User: The target is coenzyme PQQ synthesis protein D (PqqD) from Synechococcales, possibly a single domain of it, and the binder is a nanobody.

Target sequence: MNSTPESCTYKRNPKAIFTDLDGETALFQSETCDYLILNSTGSEIWQLLKSPLTANEICDKLTDAYEVDPANCRSEVDAFLSIAIEKEVIQS

Starting nanobody: EVQLVESGGGLVQAGESLRLSCAASGSISSIRGAGWYRQPPGKQREGVAAIIKEDKTKYAESVKGRFAISKANAKNTVYLQMNSLRPEDTAVYYCKVDDRYGTYWGQGTQVTVSS

Structure prediction before any mutation:
């Protein structure tokens, strides 16, 4: 029986090394040797994921901190998580 | 429109060196990150080296100490110096460049290292 994506907890992959310069985060995955440069939203999500969180928890924290539309927020969070998992910088 | 042109590939003997270049043409802004990737025959493409911002370099374990990535911002060009080449370095090498507006890939250049 498979759980839904809403029950998934996301966390940083320990193999992802980051540099946080001028509000932009760049990630390097030490096993795949690929990099990913995060926009401001992705950089904020990365900071939040210093502790494991669900997609809903990420959205709640972002809408609490910023004036963002919750539906647009969830869409951006889902898009980031999808790319970050593909690049193996985040685990679920 | 930005285009990346790789050059410097070719056929060399084991132990020799090559320098790959990846020149960006068109309306590219400042390079935020760049990398070299390679696809050996019959295998999946793998990362080789990355340079992030001005001086943050990272390398695949198999090439550490032999390869060096660099860039010349004034020329919008990324380089891969490949020393002490081995037959297992044989691959098509691709560059990737990120600027403020997008990610761009080169078409690839063949490197063949014979024993």
């Amino acid at each position: 029986m498979n759980s839904t994506p809403e029950s998934c907890t996301y966390k940083r992959n320990p193999k992802a090394i980051f540099t946080d310069l001028d509000g932009e985060t760049a990630l390097f995955q030490s096993e795949t040797c690929d990099y990913l440069i995060l926009n401001s939203t992705g950089s904020e999500i990365w900071q939040l994921l210093k502790s494991p969180l669900t997609a809903n928890e990420i959205c709640d924290k972002l809408t609490d901190a910023y004036e963002v539309d919750p539906a647009n927020c969830r869409s951006e969070v889902d898009a980031f998580l999808s790319i970050a998992i593909e690049k193996e910088v985040i685990q679920s | 429109e930005v285009q990346l042109v790789e050059s410097g590939g070719g056929l060399v003997q084991a132990g020799e060196s090559l320098r790959l270049s990846c020149a960006a043409s068109g309306s590219i802004s400042s390079i935020r990150g760049a990398g070299w990737y390679r696809q050996p025959p019959g295998k999946q493409r793998e990362g080789v080296a990355a340079i992030i911002k001005e001086d943050k370099t990272k390398y695949a374990e198999s090439v550490k100490g032999r390869f060096a990535i660099s860039k010349a911002n004034a020329k919008n060009t990324v380089y891969l110096q490949m020393n002490s080449l081995r037959p297992e370095d044989t691959a098509v090498y691709y560059c990737k460049v990120d600027d403020r507006y997008g990610t761009y890939w080169g078409q690839g250049t063949q490197v063949t290292v014979s024993s």

Where is the site?

Model: It lies mainly on target strands and loops between I17 and I37, with helical K87 nearby. It mixes hydrophobic L21, F28, Y35 and I37 with acidic E24 and D34. Numbering is sequential along each chain, without an antibody scheme. All structures and binding changes here are computed, not measured. Each variant is compared with the parent, the best design so far.

User: What does R to N at position 32 of the binder do?

Model: Computed binding goes down sharply. In CDR1, R32 forms a salt bridge with target E24 and rests against target I37. Asparagine is shorter and neutral, so probably cannot replace that bridge, and the variant has no reliable pose.

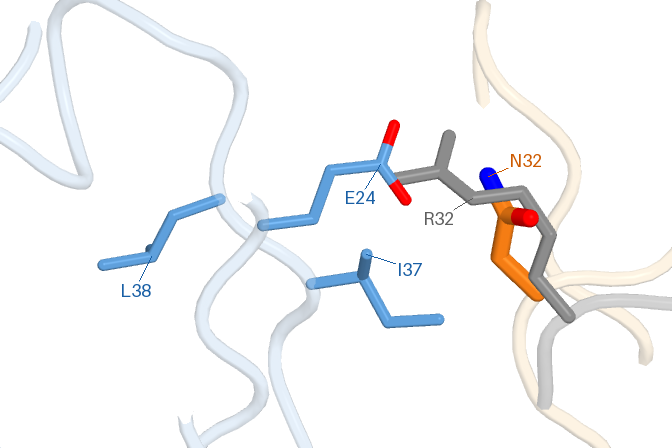
R to N at position 32, overlaid on the parent's pose near E24 and I37, with the old side chain gray, the new orange and target residues blue. Each close-up shows one of several predicted models, with close polar atoms joined by dashes; the text counts only contacts that most of the models share.

User: And A to K at position 34 with D to Q at position 98?

Model: The pair is predicted to be very damaging. Binder A34 hydrogen-bonds through its backbone to target Y35, while D98 in CDR3 hydrogen-bonds to that tyrosine and touches target I37. The new placement is uncertain, and either replacement could be responsible.

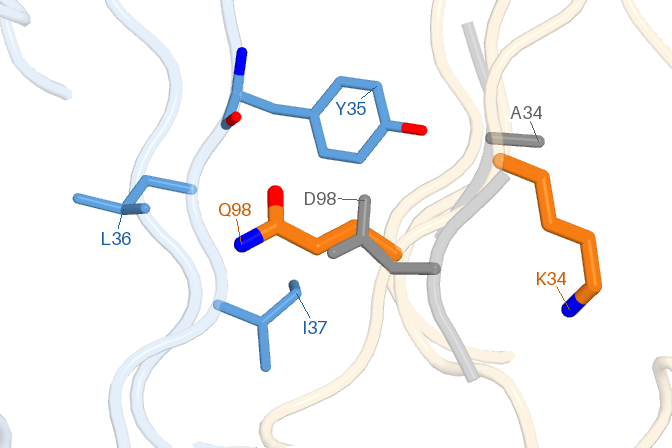
A to K at position 34 and D to Q at position 98, beside target Y35 and I37.

User: What about D to G at position 98 alone?

Model: Predicted binding is greatly reduced, with no dependable pose. Glycine has no side chain to offer target Y35 and may also loosen the loop.

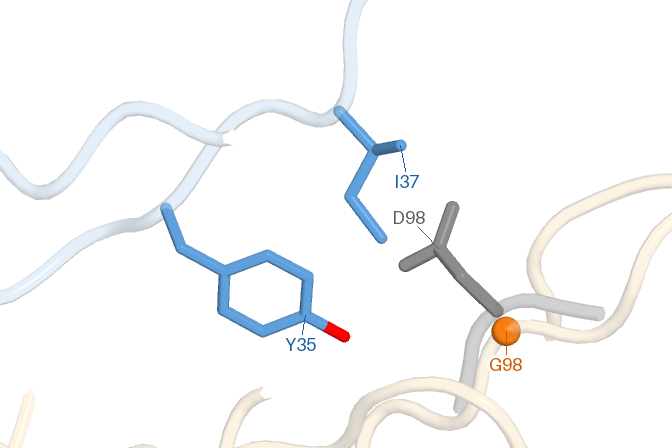
D to G at position 98, overlaid on the parent's pose near target Y35 and I37.

User: And D to F at position 98?

Model: Computed binding falls steeply, and the docking is unresolved. Phenylalanine adds bulk and cannot hydrogen-bond through its side chain. Together with glycine, this suggests that target Y35 favors a compact polar neighbor here.

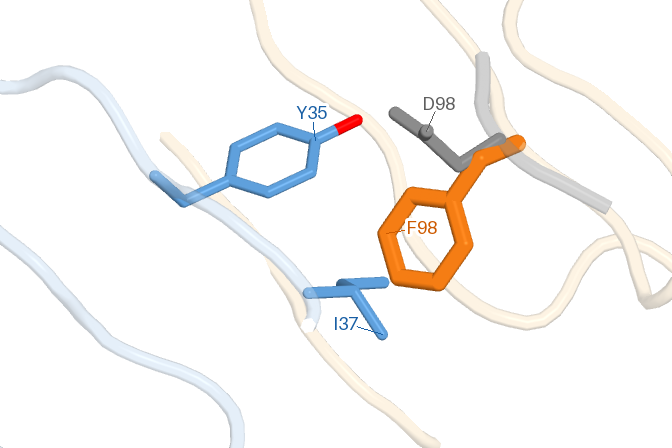
D to F at position 98, overlaid on the parent's pose near target Y35 and I37.

User: How about R to Y at position 32 with G to S at position 33?

Model: Predicted binding is much reduced, without a trustworthy pose. Tyrosine lacks the charge that pairs with target E24. Binder G33 makes a backbone hydrogen bond to target Y35, but serine's own effect cannot be separated.

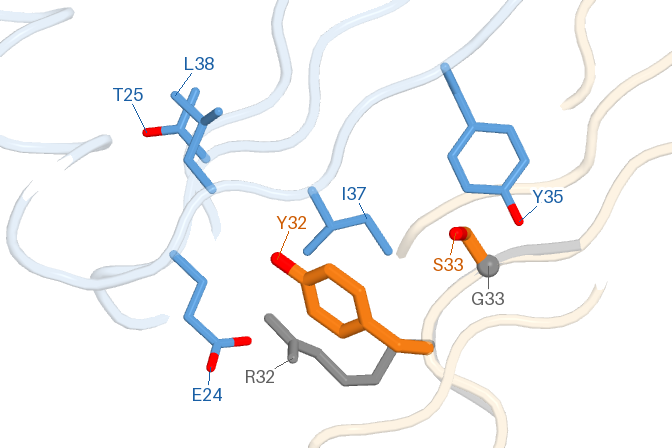
R to Y at position 32 and G to S at position 33, overlaid on the parent's pose near target E24 and Y35.

User: What happens with R to H at position 32?

Model: This is predicted to be strongly damaging, and no clear binding mode emerges. Histidine is shorter than arginine and mostly uncharged, likely making it a poor partner for target E24.

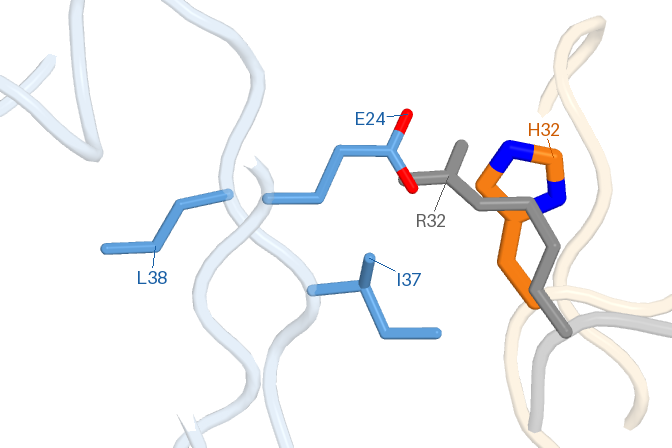
R to H at position 32, overlaid on the parent's pose near target E24 and I37.

User: And G to T at position 35 with D to R at position 98?

Model: Computed binding goes far down. Binder G35 only grazes target Y35, and D98 hydrogen-bonds to it. Both replacements could crowd that ring, though the uncertain pose cannot confirm this.

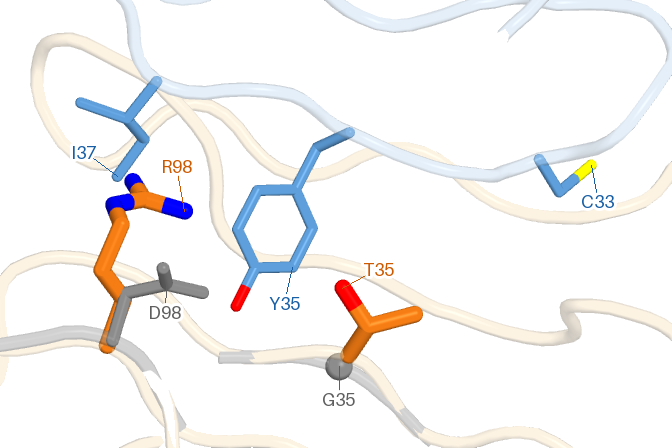
G to T at position 35 and D to R at position 98, overlaid on the parent's pose near target Y35 and I37.

User: What does G to F at position 33 do?

Model: Predicted binding drops heavily, with no settled pose. The binder's backbone comes close enough here to hydrogen-bond with target Y35, so there is probably no room for a ring.

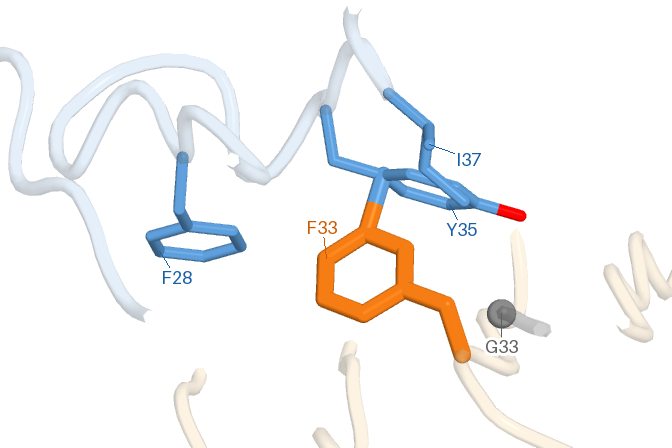
G to F at position 33, beside target F28, Y35 and I37.

User: And R to K at position 32 with G to A at position 33?

Model: The pair is predicted to be tolerated, with about the same binding, and the parent stays. Lysine keeps the salt bridge to target E24 and touches target L21 instead of I37. Alanine keeps the backbone hydrogen bond and also contacts target Y35. A long cation followed by a tiny residue appears to suit this spot.

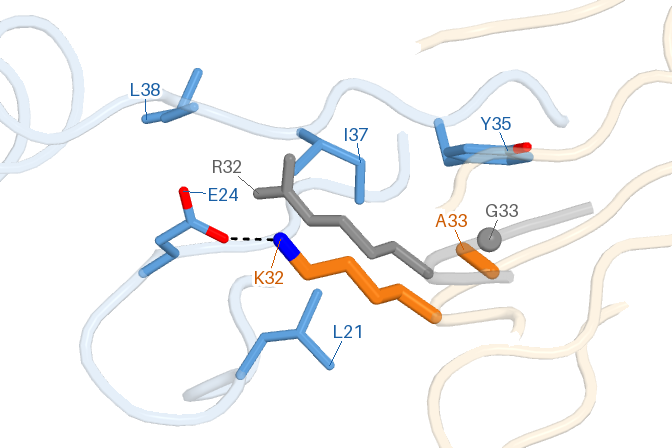
R to K at position 32 and G to A at position 33, beside target L21, E24 and Y35.

User: How about G to V at position 35 with I to L at position 52?

Model: A large loss of binding is predicted, and the placement is doubtful. In CDR2, I52 lies against target A26. Leucine could alter that fit, or valine could crowd target Y35.

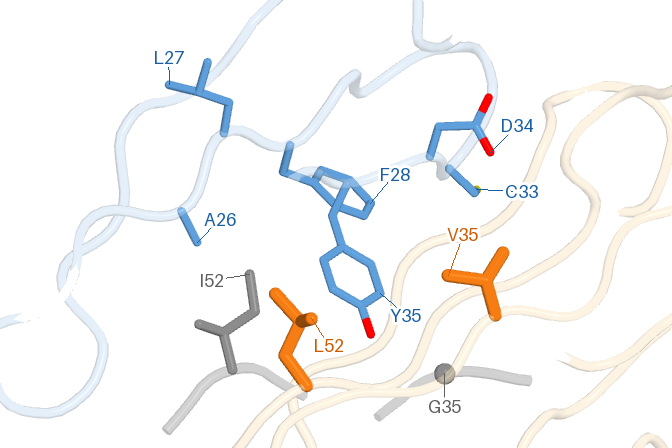
G to V at position 35 and I to L at position 52, beside target A26 and Y35.

User: What about K to Y at position 58?

Model: Computed binding goes up, and this variant becomes the parent. Both side chains at this CDR2 position contact target F28, but an aromatic ring plausibly covers that hydrophobic surface better than a flexible, charged lysine.

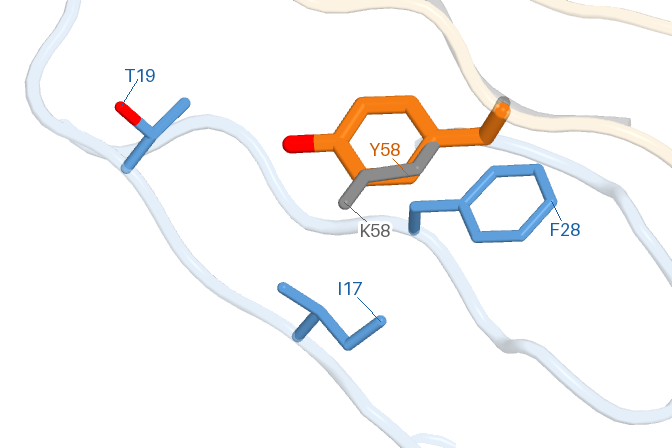
K to Y at position 58, beside target I17, T19 and F28.

User: And I to L at position 52 with K to E at position 96?

Model: Predicted binding is greatly reduced. In CDR3, K96 forms a salt bridge with target D34; glutamate loses it, although it hydrogen-bonds to target Y35. Leucine trades target A26 for L21 and Y35. Binder K53 leaves target L21 for a salt bridge with E24, and binder E54 approaches the similarly charged target D22. Charge reversal is a likely cause, but it is not isolated.

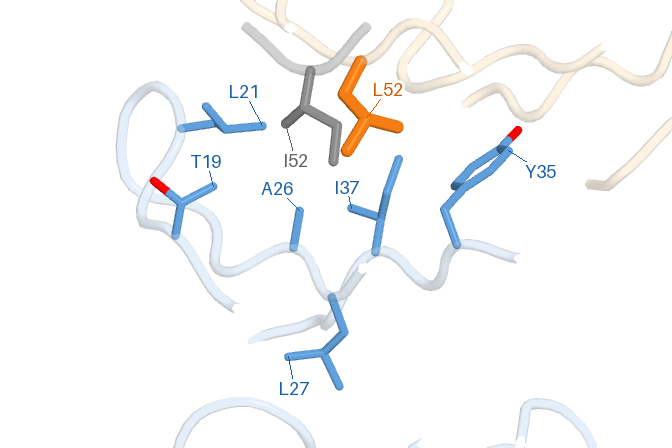
I to L at position 52, beside target L21, A26 and Y35.

User: What of S to R at position 30 with D to S at position 98?

Model: This pair is predicted to be advantageous and joins Y58 in the parent. Serine at 98 gives up target I37 but keeps hydrogen bonding to target Y35, adding a backbone bond. Binder R32 gains a hydrogen bond to the backbone of target L21. Neither residue at CDR1 position 30 contacts the target consistently. The pair also makes the binder more positive, which may suit this acidic site, so neither replacement earns sole credit.

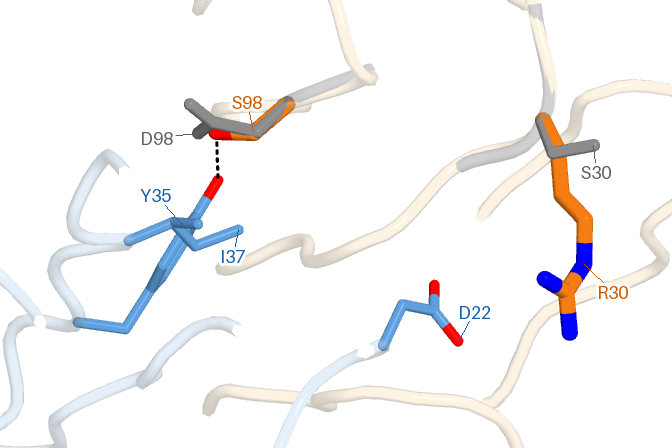
S to R at position 30 and D to S at position 98, with target D22, Y35 and I37.

User: And K to V at position 96 with S to F at position 98?

Model: Computed binding goes down substantially, leaving no credible pose. These nonpolar side chains can supply neither the salt bridge to target D34 nor the side-chain hydrogen bonds to target Y35.

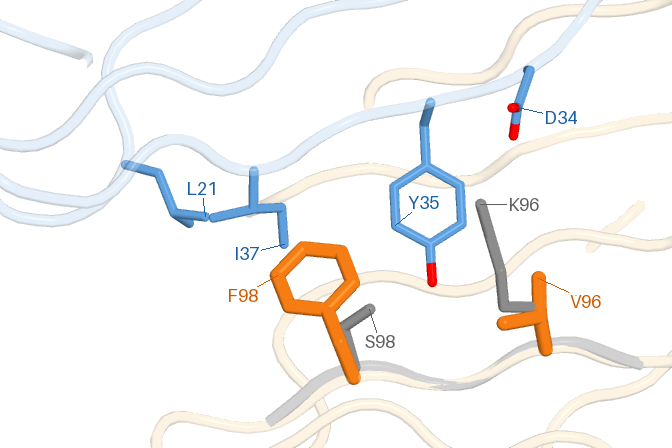
K to V at position 96 and S to F at position 98, overlaid on the parent's pose near target D34 and Y35.

User: What does G to W at position 35 do?

Model: It is predicted to be severely damaging, and the docking becomes uncertain. Glycine's faint contact with target Y35 apparently does not mean there is space for tryptophan.

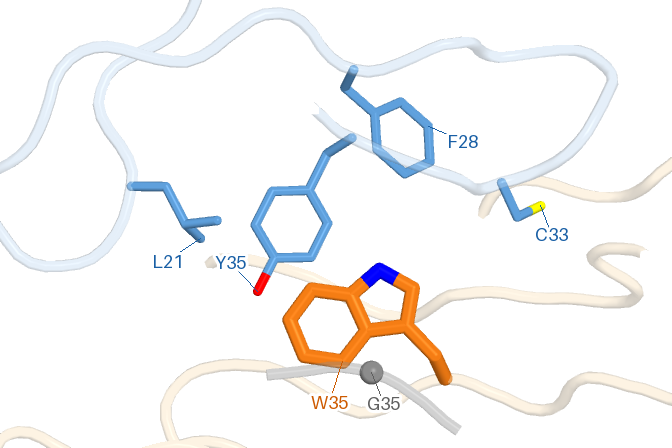
G to W at position 35, beside target F28, C33 and Y35.

User: And K to G at position 53?

Model: Predicted binding is improved, so G53 enters the parent. This CDR2 lysine touched target D20 and L21 and hydrogen-bonded to the D20 backbone, whereas glycine just brushes L21. Binder I52 gains contact with target Y35, while binder K96 sits near the like charge of target K87. The contacts do not clearly explain the gain; the loop may settle more easily.

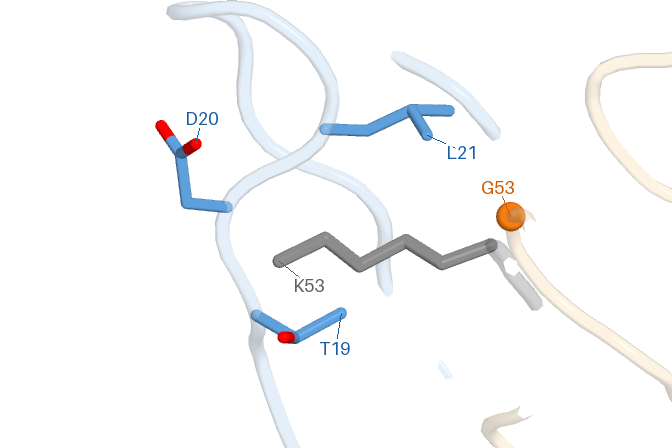
K to G at position 53, beside target T19, D20 and L21.

User: How about G to F at position 33 with Y to M at position 58?

Model: Computed binding declines sharply, with no reliable pose. Methionine removes the ring facing target F28, but phenylalanine at 33, beside target Y35, is already predicted to be damaging alone, so methionine's effect remains unknown.

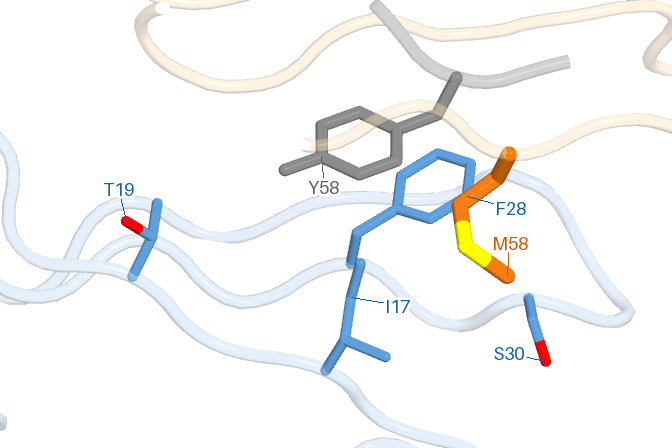
Y to M at position 58, beside target I17, T19 and F28.

User: And K to W at position 96?

Model: Predicted binding is far lower, and the placement is unclear. Lysine pairs with target D34 and hydrogen-bonds to the backbone of target Y35. Losing both probably outweighs any relief from repulsion by target K87.

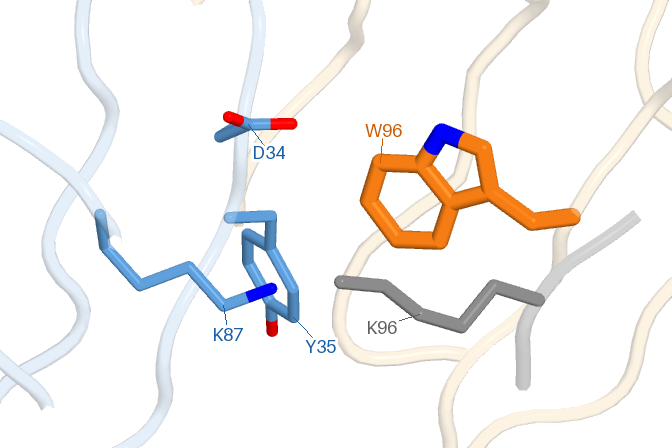
K to W at position 96, beside target D34, Y35 and K87.

User: What about G to S at position 35?

Model: Computed binding goes down by a large margin. Serine presses against target Y35, but binder G47 loses its backbone hydrogen bond with target T32, binder A50 leaves target Y35, and binder A60 leaves target C33. Even a small side chain seems to wedge the surfaces apart.

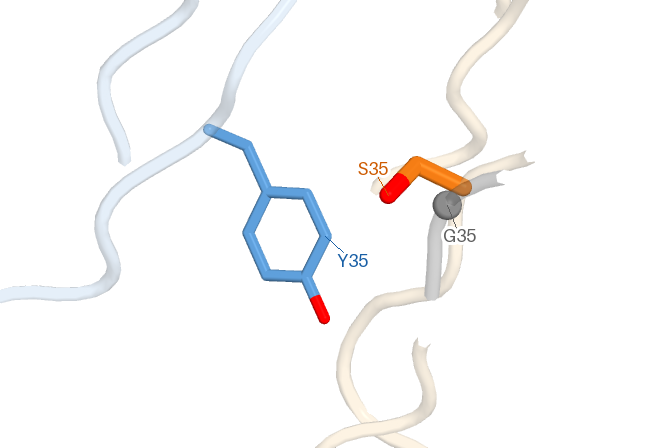
G to S at position 35, beside target Y35.

User: Which design is best overall?

Model: The one carrying R30, G53, Y58 and S98, with a confidently modelled interface and predicted binding far above the start.

Its sequence: EVQLVESGGGLVQAGESLRLSCAASGSISRIRGAGWYRQPPGKQREGVAAIIGEDKTYYAESVKGRFAISKANAKNTVYLQMNSLRPEDTAVYYCKVSDRYGTYWGQGTQVTVSS

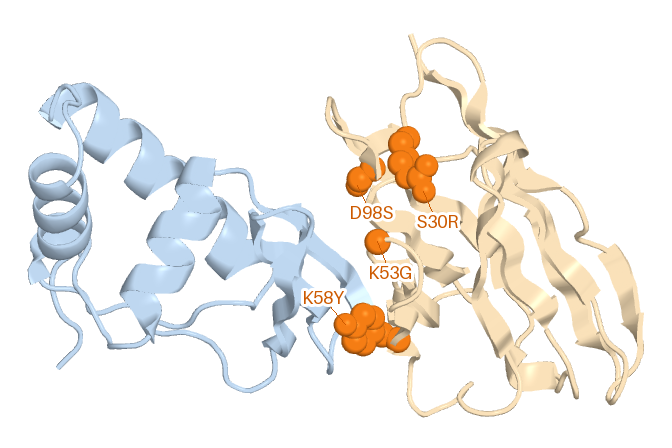
The final complex, with the target pale blue, the binder pale orange and side chains differing from the start as orange spheres.

User: What does this target want from a binder?

Model: The predictions favor long, positive side chains at binder positions 32 and 96, facing target E24 and D34. Around target Y35, they favor glycine or alanine at 33, glycine at 35 and a small hydrogen-bonding residue at 98. Tyrosine at 58 suits target F28, and glycine is preferred to lysine at 53.

The modelled interface also rests on binder A50 and I52 against target F28, A26 and Y35, and on framework Y37, G47 and A60 against target D34, T32 and C33, respectively. The predictions argue against removing either salt bridge, putting bulk at 33 or 98, or adding even a small side chain at 35.